The starting design was an antibody Fv of 223 residues, modelled against a helix, a short strand and the adjoining loops of an integron cassette protein from Paenibacillus, a VCH-CASS1 chain domain-containing protein. None of these binders was made or tested; both the structures and the effects on binding are predictions.

Target: MIVLTNSDQMREYLRGVLARAGHHAQNVEACIMALFGGVIAYKDKGTHLEVKEHDGDMKNVLRAQIKGKRYAFTYNHDGQCIEMREDSTRGSVKVSFDDNWTLSRIRTLFASL

Starting design: VH: QVQLQESGPGLVKPSETLSLTCTVSGFPVSDYIVHWVRQAPGKGLEWLGVIDKDEITSYNTPFTSRLTISVDTSKNQFSLKLSSVTAADTAVYYCARDPALYIVHWGQGTLVTVSS VL: EIVLTQSPDFQSVTPKEKVTITCRASQSAFSLDHWYQQKPDQSPKLLIKHISEQYSGIPSRFSGSGSGTDFTLTINSLEAEDAATYYCQQLQKVPFTFGQGTKLEIK

Predicted starting complex, target first:
């Protein structure tokens, strides 16, 4: 896991995720932007975002703490969706996102955590 | 207290447009997601569509060509229009509020009968 | 589309008995599964949200459980007033859907 401690690291991560989504996961491109914004806006103060690296490549895995609980956001290729899991990438899936989720529904999810 | 009230004509002729209004109170209309659901006599609940806080709509697949859901924020009113109705559109129509990814505040429902 | 199939369609039940209604989803609804009660000529009433969270004012005899594709509504000690039709619902994926309903009648 790599800790994102500054805006340049967050910029690099997001640009890489969007570039890969544009080629391999087009049905989640819009919700990637909304989820990243939601995570930043609702993460606990003083905590950092963490991302997973595998074999030199960044995986589409983001971890954050929100209202004292940890969540992992991971891409499910077979389902063509982003899964929000409790605690870790092995946790139970709380919700699944794709571009059929409106910004309003995503904001409502984060506000209700 | 949150209240929703459906209103409109009880009888609509085939091929015409069914038009309903949902008047809301107890909350600013901009704060809520509103669903429309119908129930044919003796049948189950059928989800029609939703309008979100940004006025973006989603419709159930069979209705995408005939259904329009809208909001007038100055009147605290949501509207449903269903064009080209047939007897199969006879149902009780509900509007309902979704405050946090569950539907909880339902109107009383209004029966619309499609008949010559 | 996520199809919700309830079981049973109908059940005639004796007061004080435990009642279990199941809802099977054709695709996972994850945590966005809800349960409603509807009595004749009334609007649906929310009982359970997010699989197992009892809504405010709902009697404790109503409970929900499950995960993924399999959800259950349980009434632990049936009362006569619980004679109604029960629906499960998912808000995970558009189009949102209801189960076909389960009607409970009192013997």
């Amino acid at each position: 896991m790599i800790v994102l401690t500054n805006s340049d690291q967050m910029r690099e991560y997001l640009r890489g995720v969007l570039a890969r989504a544009g080629h391999h996961a087009q049905n989640v491109e819009a919700c990637i932007m909304a989820l990243f914004g939601g995570v930043i806006a609702y993460k606990d103060k003083g905590t950092h975002l963490e991302v997973k690296e595998h074999d030199g490549d960044m995986k589409n895995v983001l971890r954050a703490q929100i209202k004292g609980k940890r969540y992992a956001f991971t891409y499910n290729h077979d389902g063509q969706c982003i899964e929000m899991r409790e605690d870790s990438t092995r946790g139970s899936v709380k919700v699944s996102f794709d571009d059929n989720w409106t910004l309003s529904r995503i904001r409502t999810l984060f506000a209700s955590l | 207290q949150v209240q929703l009230q459906e209103s409109g004509p009880g009888l609509v002729k085939p091929s015409e447009t069914l038009s309903l209004t949902c008047t809301v109170s107890g909350f600013p209309v901009s704060d809520y997601i509103v669903h429309w659901v119908r129930q044919a006599p003796g049948k189950g609940l059928e989800w029609l569509g939703v309008i979100d806080k940004d006025e973006i709509t989603s419709y159930n697949t069979p209705f995408t060509s005939r259904l329009t859901i809208s909001v007038d924020t100055s009147k605290n009113q949501f509207s449903l229009k269903l064009s080209s109705v047939t007897a199969a559109d006879t149902a009780v129509y509900y509007c309902a509020r979704d405050p946090a990814l569950y539907i909880v505040h339902w109107g009383q429902g209004t029966l619309v009968t499609v008949s010559s | 589309e996520i199809v919700l199939t309830q079981s049973p369609d109908f059940q005639s039940v004796t007061p004080k008995e435990k009642v279990t209604i199941t809802c099977r989803a054709s695709q996972s609804a994850f945590s966005l599964d809800h349960w409603y009660q509807q009595k004749p000529d009334q609007s649906p009433k929310l009982l359970i949200k997010h699989i197992s969270e009892q809504y405010s004012g709902i009697p404790s005899r109503f409970s929900g459980s499950g995960s993924g594709t399999d959800f259950t509504l349980t009434i632990n000690s049936l009362e006569a007033e619980d004679a109604a039709t029960y629906y499960c619902q998912q808000l995970q994926k558009v189009p949102f859907t209801f189960g076909q309903g389960t009607k409970l009648e009192i013997k």

Residues are numbered sequentially along each chain, not by an antibody scheme. Heavy-chain CDR-H2 sat at the start of the helix, where Asp52 hydrogen-bonded to target Thr102, the Lys53 backbone bonded to target Ser104, and Asp54 formed a salt bridge with target Arg107. Heavy-chain Leu101 lay against target Trp101, Thr108 and Leu109. Light-chain Phe30, Ser31 and Leu32 ran along the strand, Gln92 bonded to the backbone of target Ser96, and Leu91 and Phe96 met target Arg105. Each mutant was built on the best design so far, the incumbent, and compared with it.

## Arginine at light-chain 31

The mutant with arginine in place of light-chain Ser31 was predicted to bind worse than the starting design. This CDR-L1 serine had lain against target Lys94, pairing backbone to backbone and adding a side-chain hydrogen bond to that backbone. With arginine, the complex could not be placed reliably. A long side chain probably could not reproduce such a close approach.

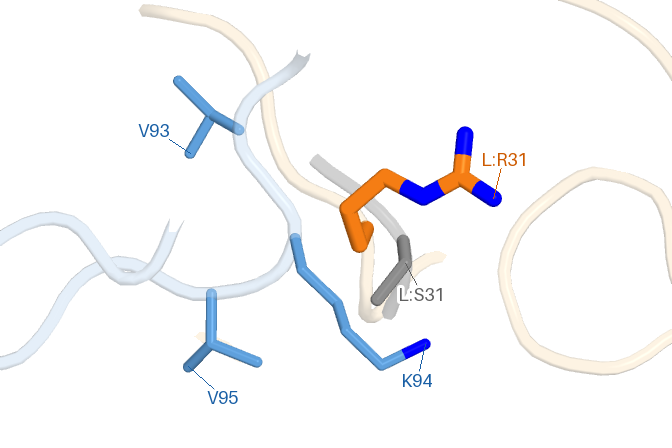
Arginine in place of light-chain Ser31, with the old side chain gray, the new one orange, and target Val93, Lys94 and Val95 blue. Dashes in these pictures mark polar contacts in a single prediction; the description keeps to bonds found in a majority of the models.

## Leucine at heavy-chain 33

With leucine in place of heavy-chain Ile33, the complex was expected to form less readily. The CDR-H1 isoleucine had only grazed target Ser104 and Thr108, yet its isomer gave no dependable binding arrangement. Contacts so light did not explain the loss.

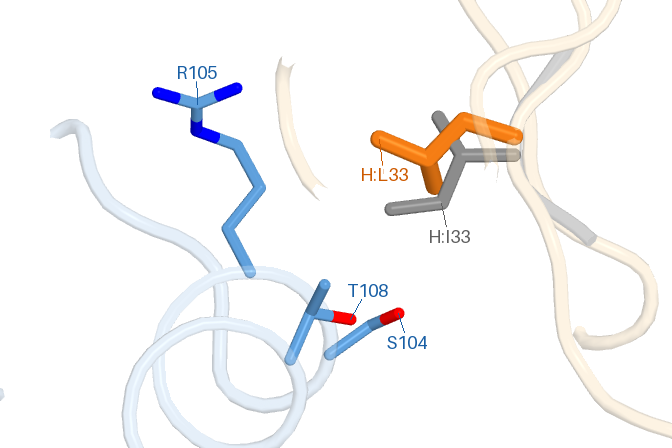
Leucine in place of heavy-chain Ile33, laid onto the earlier pose beside target Ser104, Arg105 and Thr108.

## Glycine at light-chain 30

When glycine stood in place of light-chain Phe30, predicted binding went up sharply. The CDR-L1 ring had covered target Val93, Val95 and Ser96, whereas glycine merely brushed Val93 and Lys94. Since less contact did better, the ring may have hindered the loop's seating on the strand, or glycine may have allowed a more suitable backbone shape. This mutant became the incumbent.

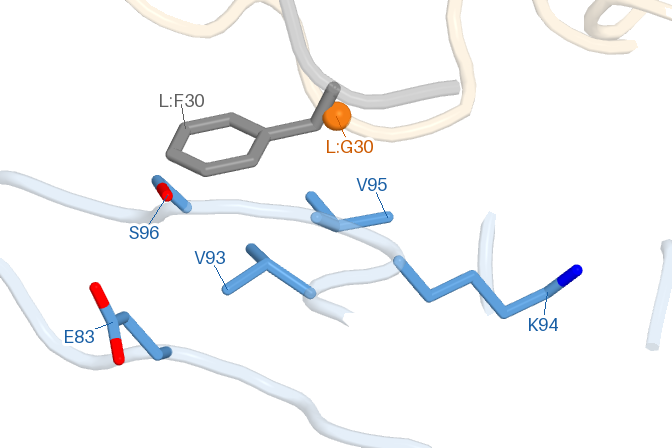
Glycine in place of light-chain Phe30, with target Glu83 and Val93 through Ser96.

## Aspartate at heavy-chain 53

For aspartate in place of heavy-chain Lys53, the computed strength of binding shrank. The lysine had rested on target Ser104, but the mutant docked differently, its aspartate forming salt bridges with target Lys52 and Arg63. The charge reversal apparently favored another, basic patch, and the new ion pairs did not make up for the old arrangement.

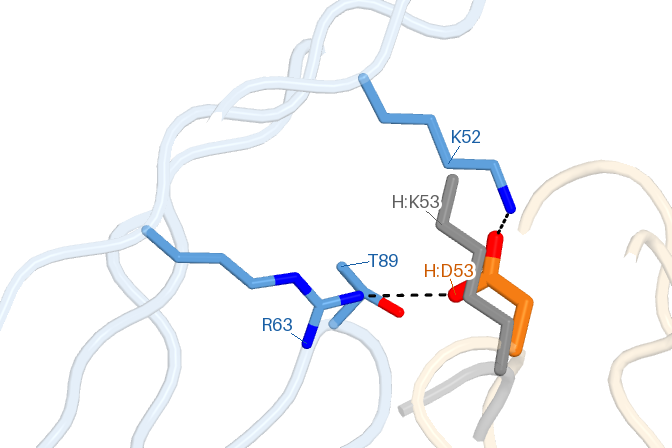
Aspartate in place of heavy-chain Lys53, with the old binder laid onto the new pose near target Lys52, Arg63 and Thr89.

## Tryptophan at light-chain 32

Set against the incumbent, tryptophan in place of light-chain Leu32 was judged far worse in predicted binding. Leucine had fitted against target Val95 and Trp101, a hydrophobic pair well suited to it. The mutant found no convincing placement, which suggested that an indole was too large for the space.

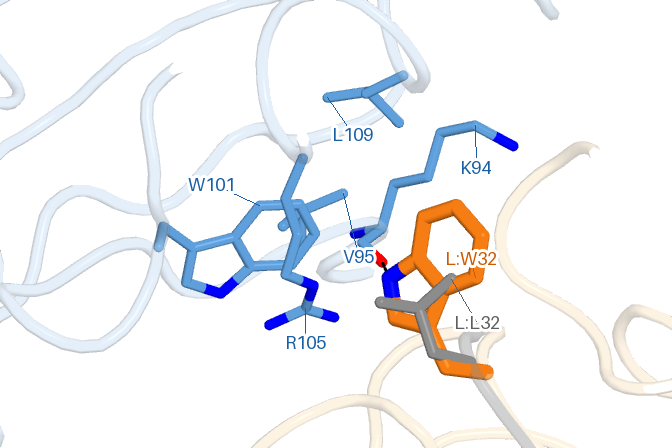
Tryptophan in place of light-chain Leu32, with target Lys94, Val95, Trp101, Arg105 and Leu109.

## Methionine at light-chain 92

With methionine in place of light-chain Gln92, the complex was predicted to form less readily. Methionine packed against target Val95 and Ser96 and kept this CDR-L3 position's backbone bond to target Trp101, but could not replace the amide's hydrogen bond to the Ser96 backbone, a likely cause of the decline. Heavy-chain Ile56 also came off target Thr102, and light-chain Leu32 off target Val95.

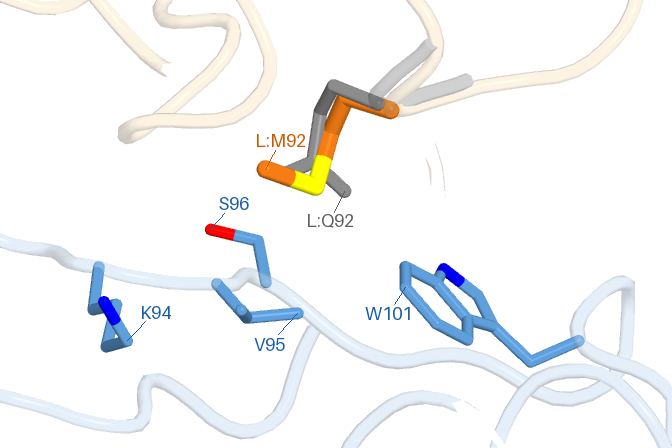
Methionine in place of light-chain Gln92, with target Lys94, Val95, Ser96 and Trp101.

## Phenylalanine at heavy-chain 54

Putting phenylalanine in place of heavy-chain Asp54 sent modelled binding down. In the incumbent's model the aspartate only skimmed target Ser104, without the starting salt bridge, and the ring did no more. Nearby, however, heavy-chain Asp52 lost its hydrogen bond to target Thr102, so the added bulk may have disturbed CDR-H2.

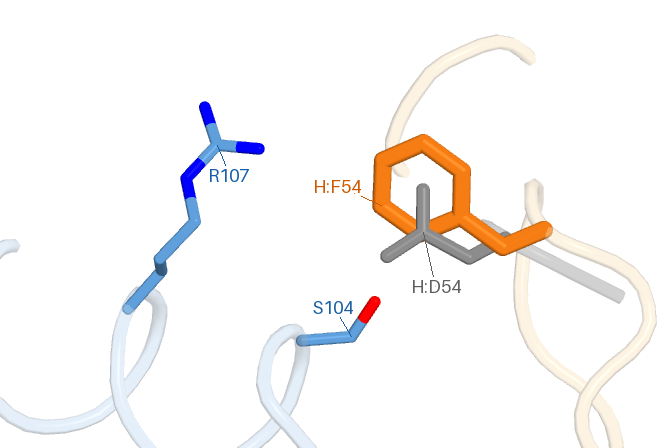
Phenylalanine in place of heavy-chain Asp54, with target Ser104 and Arg107.

## Alanine at heavy-chain 54

For alanine in place of heavy-chain Asp54, the predicted strength of binding persisted at about the same level. The faint contact with target Ser104 disappeared and nothing lasting replaced it. The carboxylate thus seemed dispensable, and phenylalanine's cost more likely came from its ring than from the missing charge. The incumbent kept Asp54.

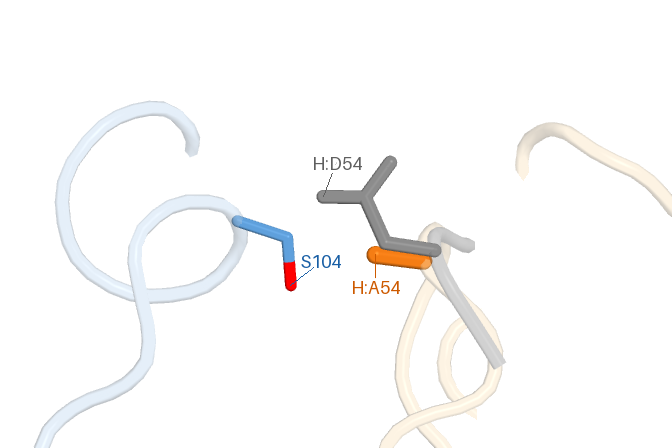
Alanine in place of heavy-chain Asp54, with target Ser104.

## Glutamate at heavy-chain 33

The mutant with glutamate in place of heavy-chain Ile33 was computed to bind better than the incumbent. Isoleucine had lightly touched target Ser104, Arg105 and Thr108; glutamate touched the first two just as lightly, while heavy-chain Lys53 gained a hydrogen bond to target Thr108. An acid plausibly suited the positive charge of Arg105, although this model showed no salt bridge between them. The change was carried forward with light-chain Gly30.

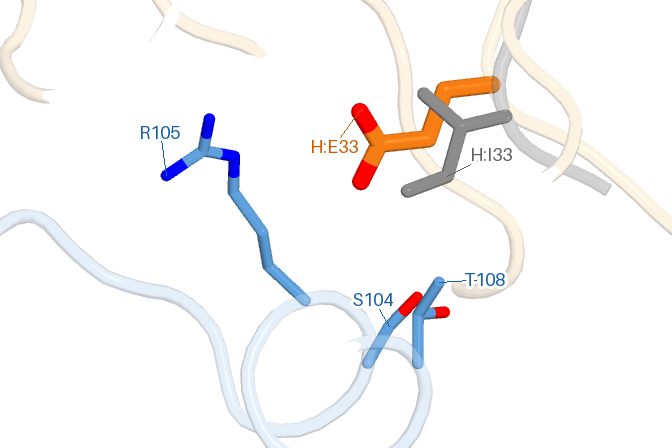
Glutamate in place of heavy-chain Ile33, with target Ser104, Arg105 and Thr108.

## Tryptophan at light-chain 91

With tryptophan in place of light-chain Leu91, the complex was expected to form far less readily. The backbone hydrogen bond to target Arg105 survived. On the heavy chain, Glu33 gained a bond to target Ser104 and Lys53 lost its bond to target Thr108. That exchange hardly accounted for so large a drop, though the indole may have crowded the neighboring loops.

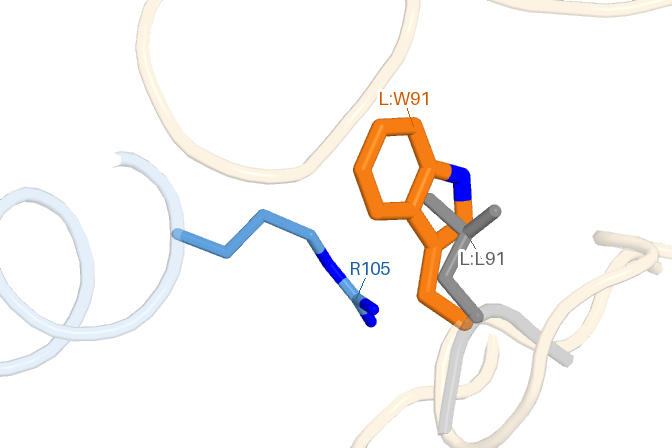
Tryptophan in place of light-chain Leu91, with target Arg105.

## Arginine at light-chain 30

When arginine stood in place of light-chain Gly30, predicted binding went down steeply. Arginine pressed against target Val93 and Lys94, which glycine had scarcely reached, but light-chain Leu32 lost its packing on target Val95. As with phenylalanine, a large side chain here appeared to gain local contact at the expense of the loop's overall fit.

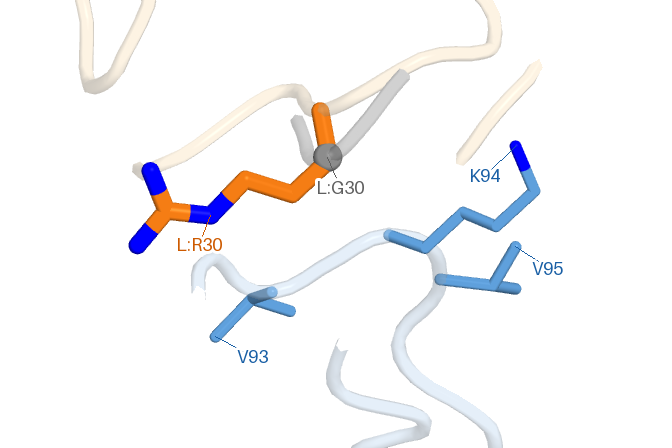
Arginine in place of light-chain Gly30, with target Val93, Lys94 and Val95.

## Aspartate at heavy-chain 101

For aspartate in place of heavy-chain Leu101, the computed strength of binding shrank greatly. This CDR-H3 leucine had lain on the target helix against Arg105, Thr108 and Leu109, and the mutant yielded no trustworthy complex. Stripping water from a carboxylate on a largely nonpolar surface was probably too costly, even with an arginine nearby.

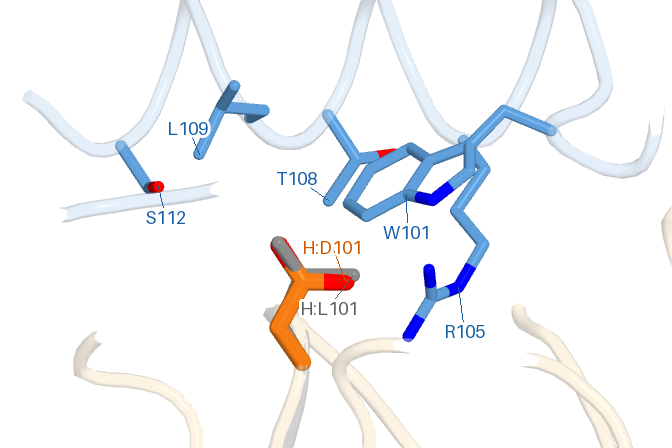
Aspartate in place of heavy-chain Leu101, laid onto the earlier pose beside target Trp101, Arg105, Thr108, Leu109 and Ser112.

## Leucine at light-chain 92

Compared with the incumbent, leucine in place of light-chain Gln92 was judged worse in modelled binding. Like methionine, it lay against target Val95 and Ser96 and retained the backbone bond to target Trp101, but gave up the bond to the Ser96 backbone. Heavy-chain Lys53 also lost its bond to target Thr108. Both hydrophobic replacements pointed to the amide as the useful part of glutamine.

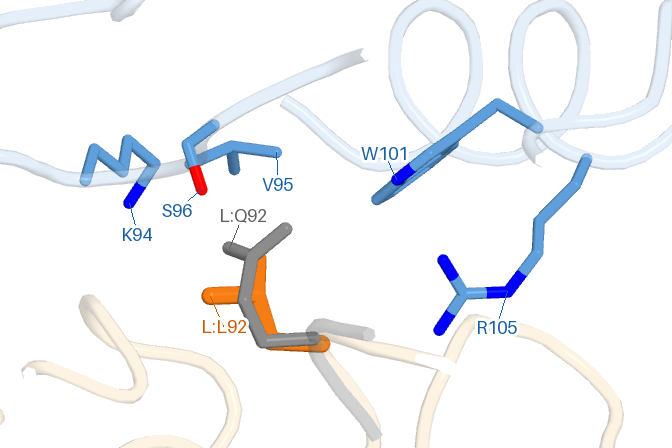
Leucine in place of light-chain Gln92, with target Val95, Ser96, Trp101 and Arg105.

## Glutamine at heavy-chain 58

With glutamine in place of heavy-chain Ser58, the complex was predicted to form more readily. The CDR-H2 serine had made no consistent contact, whereas glutamine hydrogen-bonded to the backbone of target Asn100. Its greater reach to that loop probably supplied the gain, which came despite the loss of the bond between heavy-chain Lys53 and target Thr108. This mutant became the incumbent.

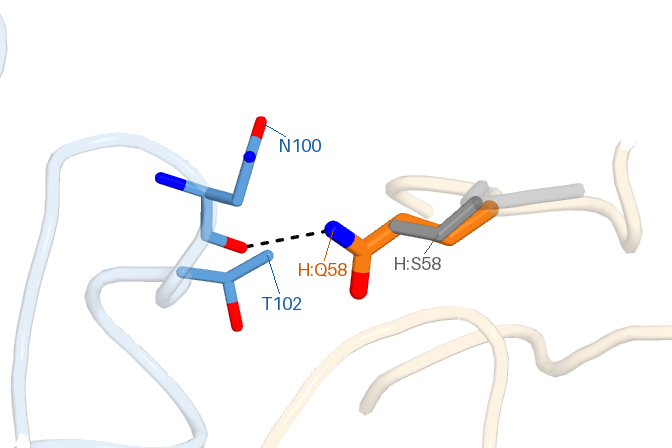
Glutamine in place of heavy-chain Ser58, with target Asn100 and Thr102.

## Leucine at light-chain 33

When leucine stood in place of light-chain Asp33, predicted binding stayed roughly where it was. Neither residue engaged the target steadily from this end of CDR-L1, which presumably made the swap of charge for hydrocarbon immaterial. Asp33 was retained.

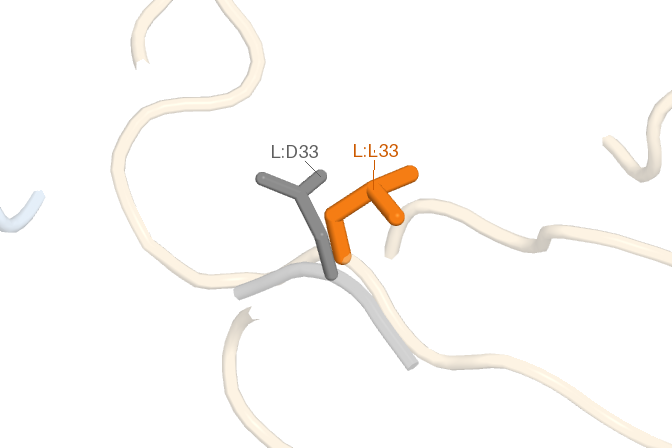
Leucine in place of light-chain Asp33, with no target residue close enough to be drawn.

## Arginine at light-chain 30, revisited

For arginine in place of light-chain Gly30, now alongside heavy-chain Gln58, the expected strength of binding shrank, though less severely than before. This time arginine traded glycine's faint contacts with target Val93 and Lys94 for a hydrogen bond to target Ser96. Light-chain Leu32 again came off target Val95, making that shared loss a likely source of the penalty.

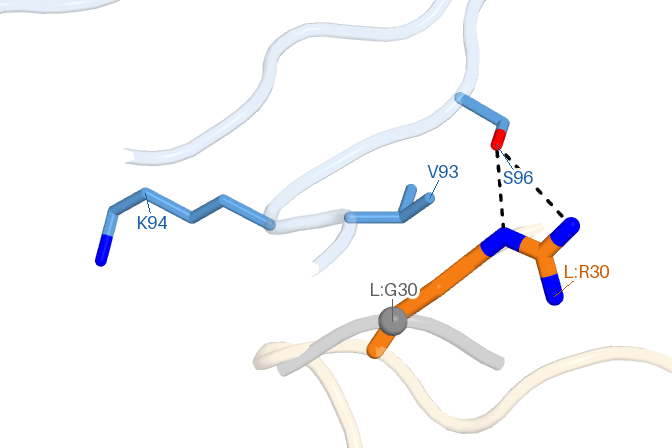
Arginine in place of light-chain Gly30, with target Val93, Lys94 and Ser96.

## Tyrosine at heavy-chain 52

The mutant with tyrosine in place of heavy-chain Asp52 was judged about equivalent to the incumbent in predicted binding. Aspartate had hydrogen-bonded to target Thr102 and rested on Ser104. Tyrosine instead packed against target Thr102 and Arg105, and heavy-chain Leu101 gained contact with that arginine. The new packing seemed to offset the lost bond, and the incumbent stood.

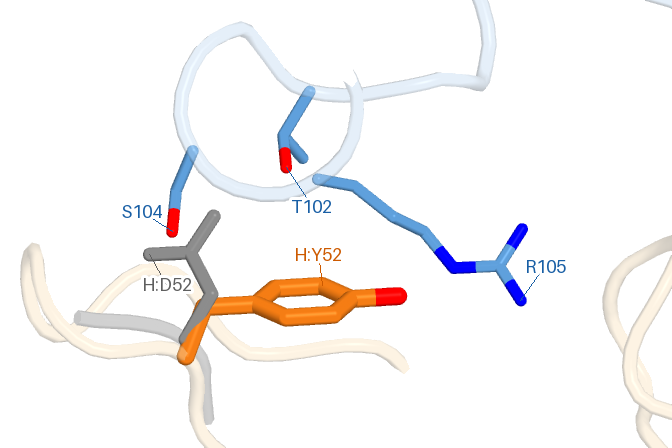
Tyrosine in place of heavy-chain Asp52, with target Thr102, Ser104 and Arg105.

## The final design and what the target favored

The best design carried glycine in place of light-chain Phe30, glutamate in place of heavy-chain Ile33 and glutamine in place of heavy-chain Ser58. It was predicted to bind far better than the start.

Final design: VH: QVQLQESGPGLVKPSETLSLTCTVSGFPVSDYEVHWVRQAPGKGLEWLGVIDKDEITQYNTPFTSRLTISVDTSKNQFSLKLSSVTAADTAVYYCARDPALYIVHWGQGTLVTVSS VL: EIVLTQSPDFQSVTPKEKVTITCRASQSAGSLDHWYQQKPDQSPKLLIKHISEQYSGIPSRFSGSGSGTDFTLTINSLEAEDAATYYCQQLQKVPFTFGQGTKLEIK

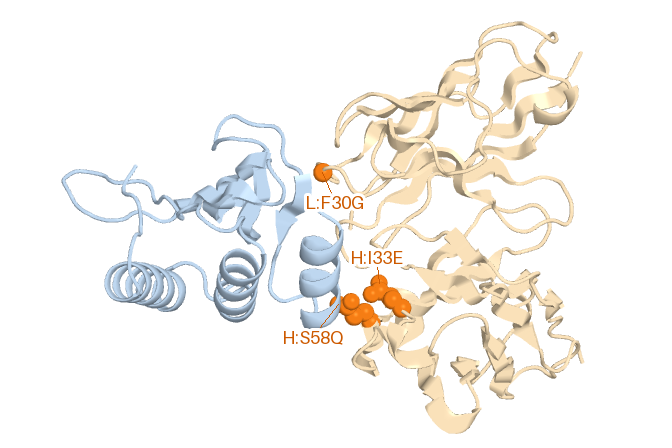
The whole final complex, with the target pale blue, the binder pale orange and the side chains that differ from the start as orange spheres.

Its interface was modelled with confidence, and included salt bridges from heavy-chain Glu33 to target Arg105 and from heavy-chain Asp54 to target Arg107.

Along the target's strand, the predictions favored a close-fitting light chain: glycine at 30, a small hydrogen-bonding serine at 31 for the Lys94 backbone, leucine at 32 against Val95 and Trp101, and glutamine's amide at 92 for the Ser96 backbone. On the target's helix and preceding loop, they favored a heavy chain with hydrophobic leucine at 101 against Thr108 and Leu109, an acid at 33 near Arg105, and a polar side chain at 58 long enough to reach the Asn100 backbone. Light-chain Phe96 and the Leu91 backbone completed the setting for target Arg105.

The models tolerated tyrosine at heavy-chain 52, alanine at heavy-chain 54 and leucine at light-chain 33. They disfavored the bulkier residues tried at light-chain 30, 31, 32 and 91 and heavy-chain 54, hydrophobic replacements for light-chain Gln92, leucine at heavy-chain 33, and aspartate at heavy-chain 53 or 101. Overall, predicted binding was better served by hydrogen bonds to the target's backbone and modestly sized hydrophobic contacts than by large side chains.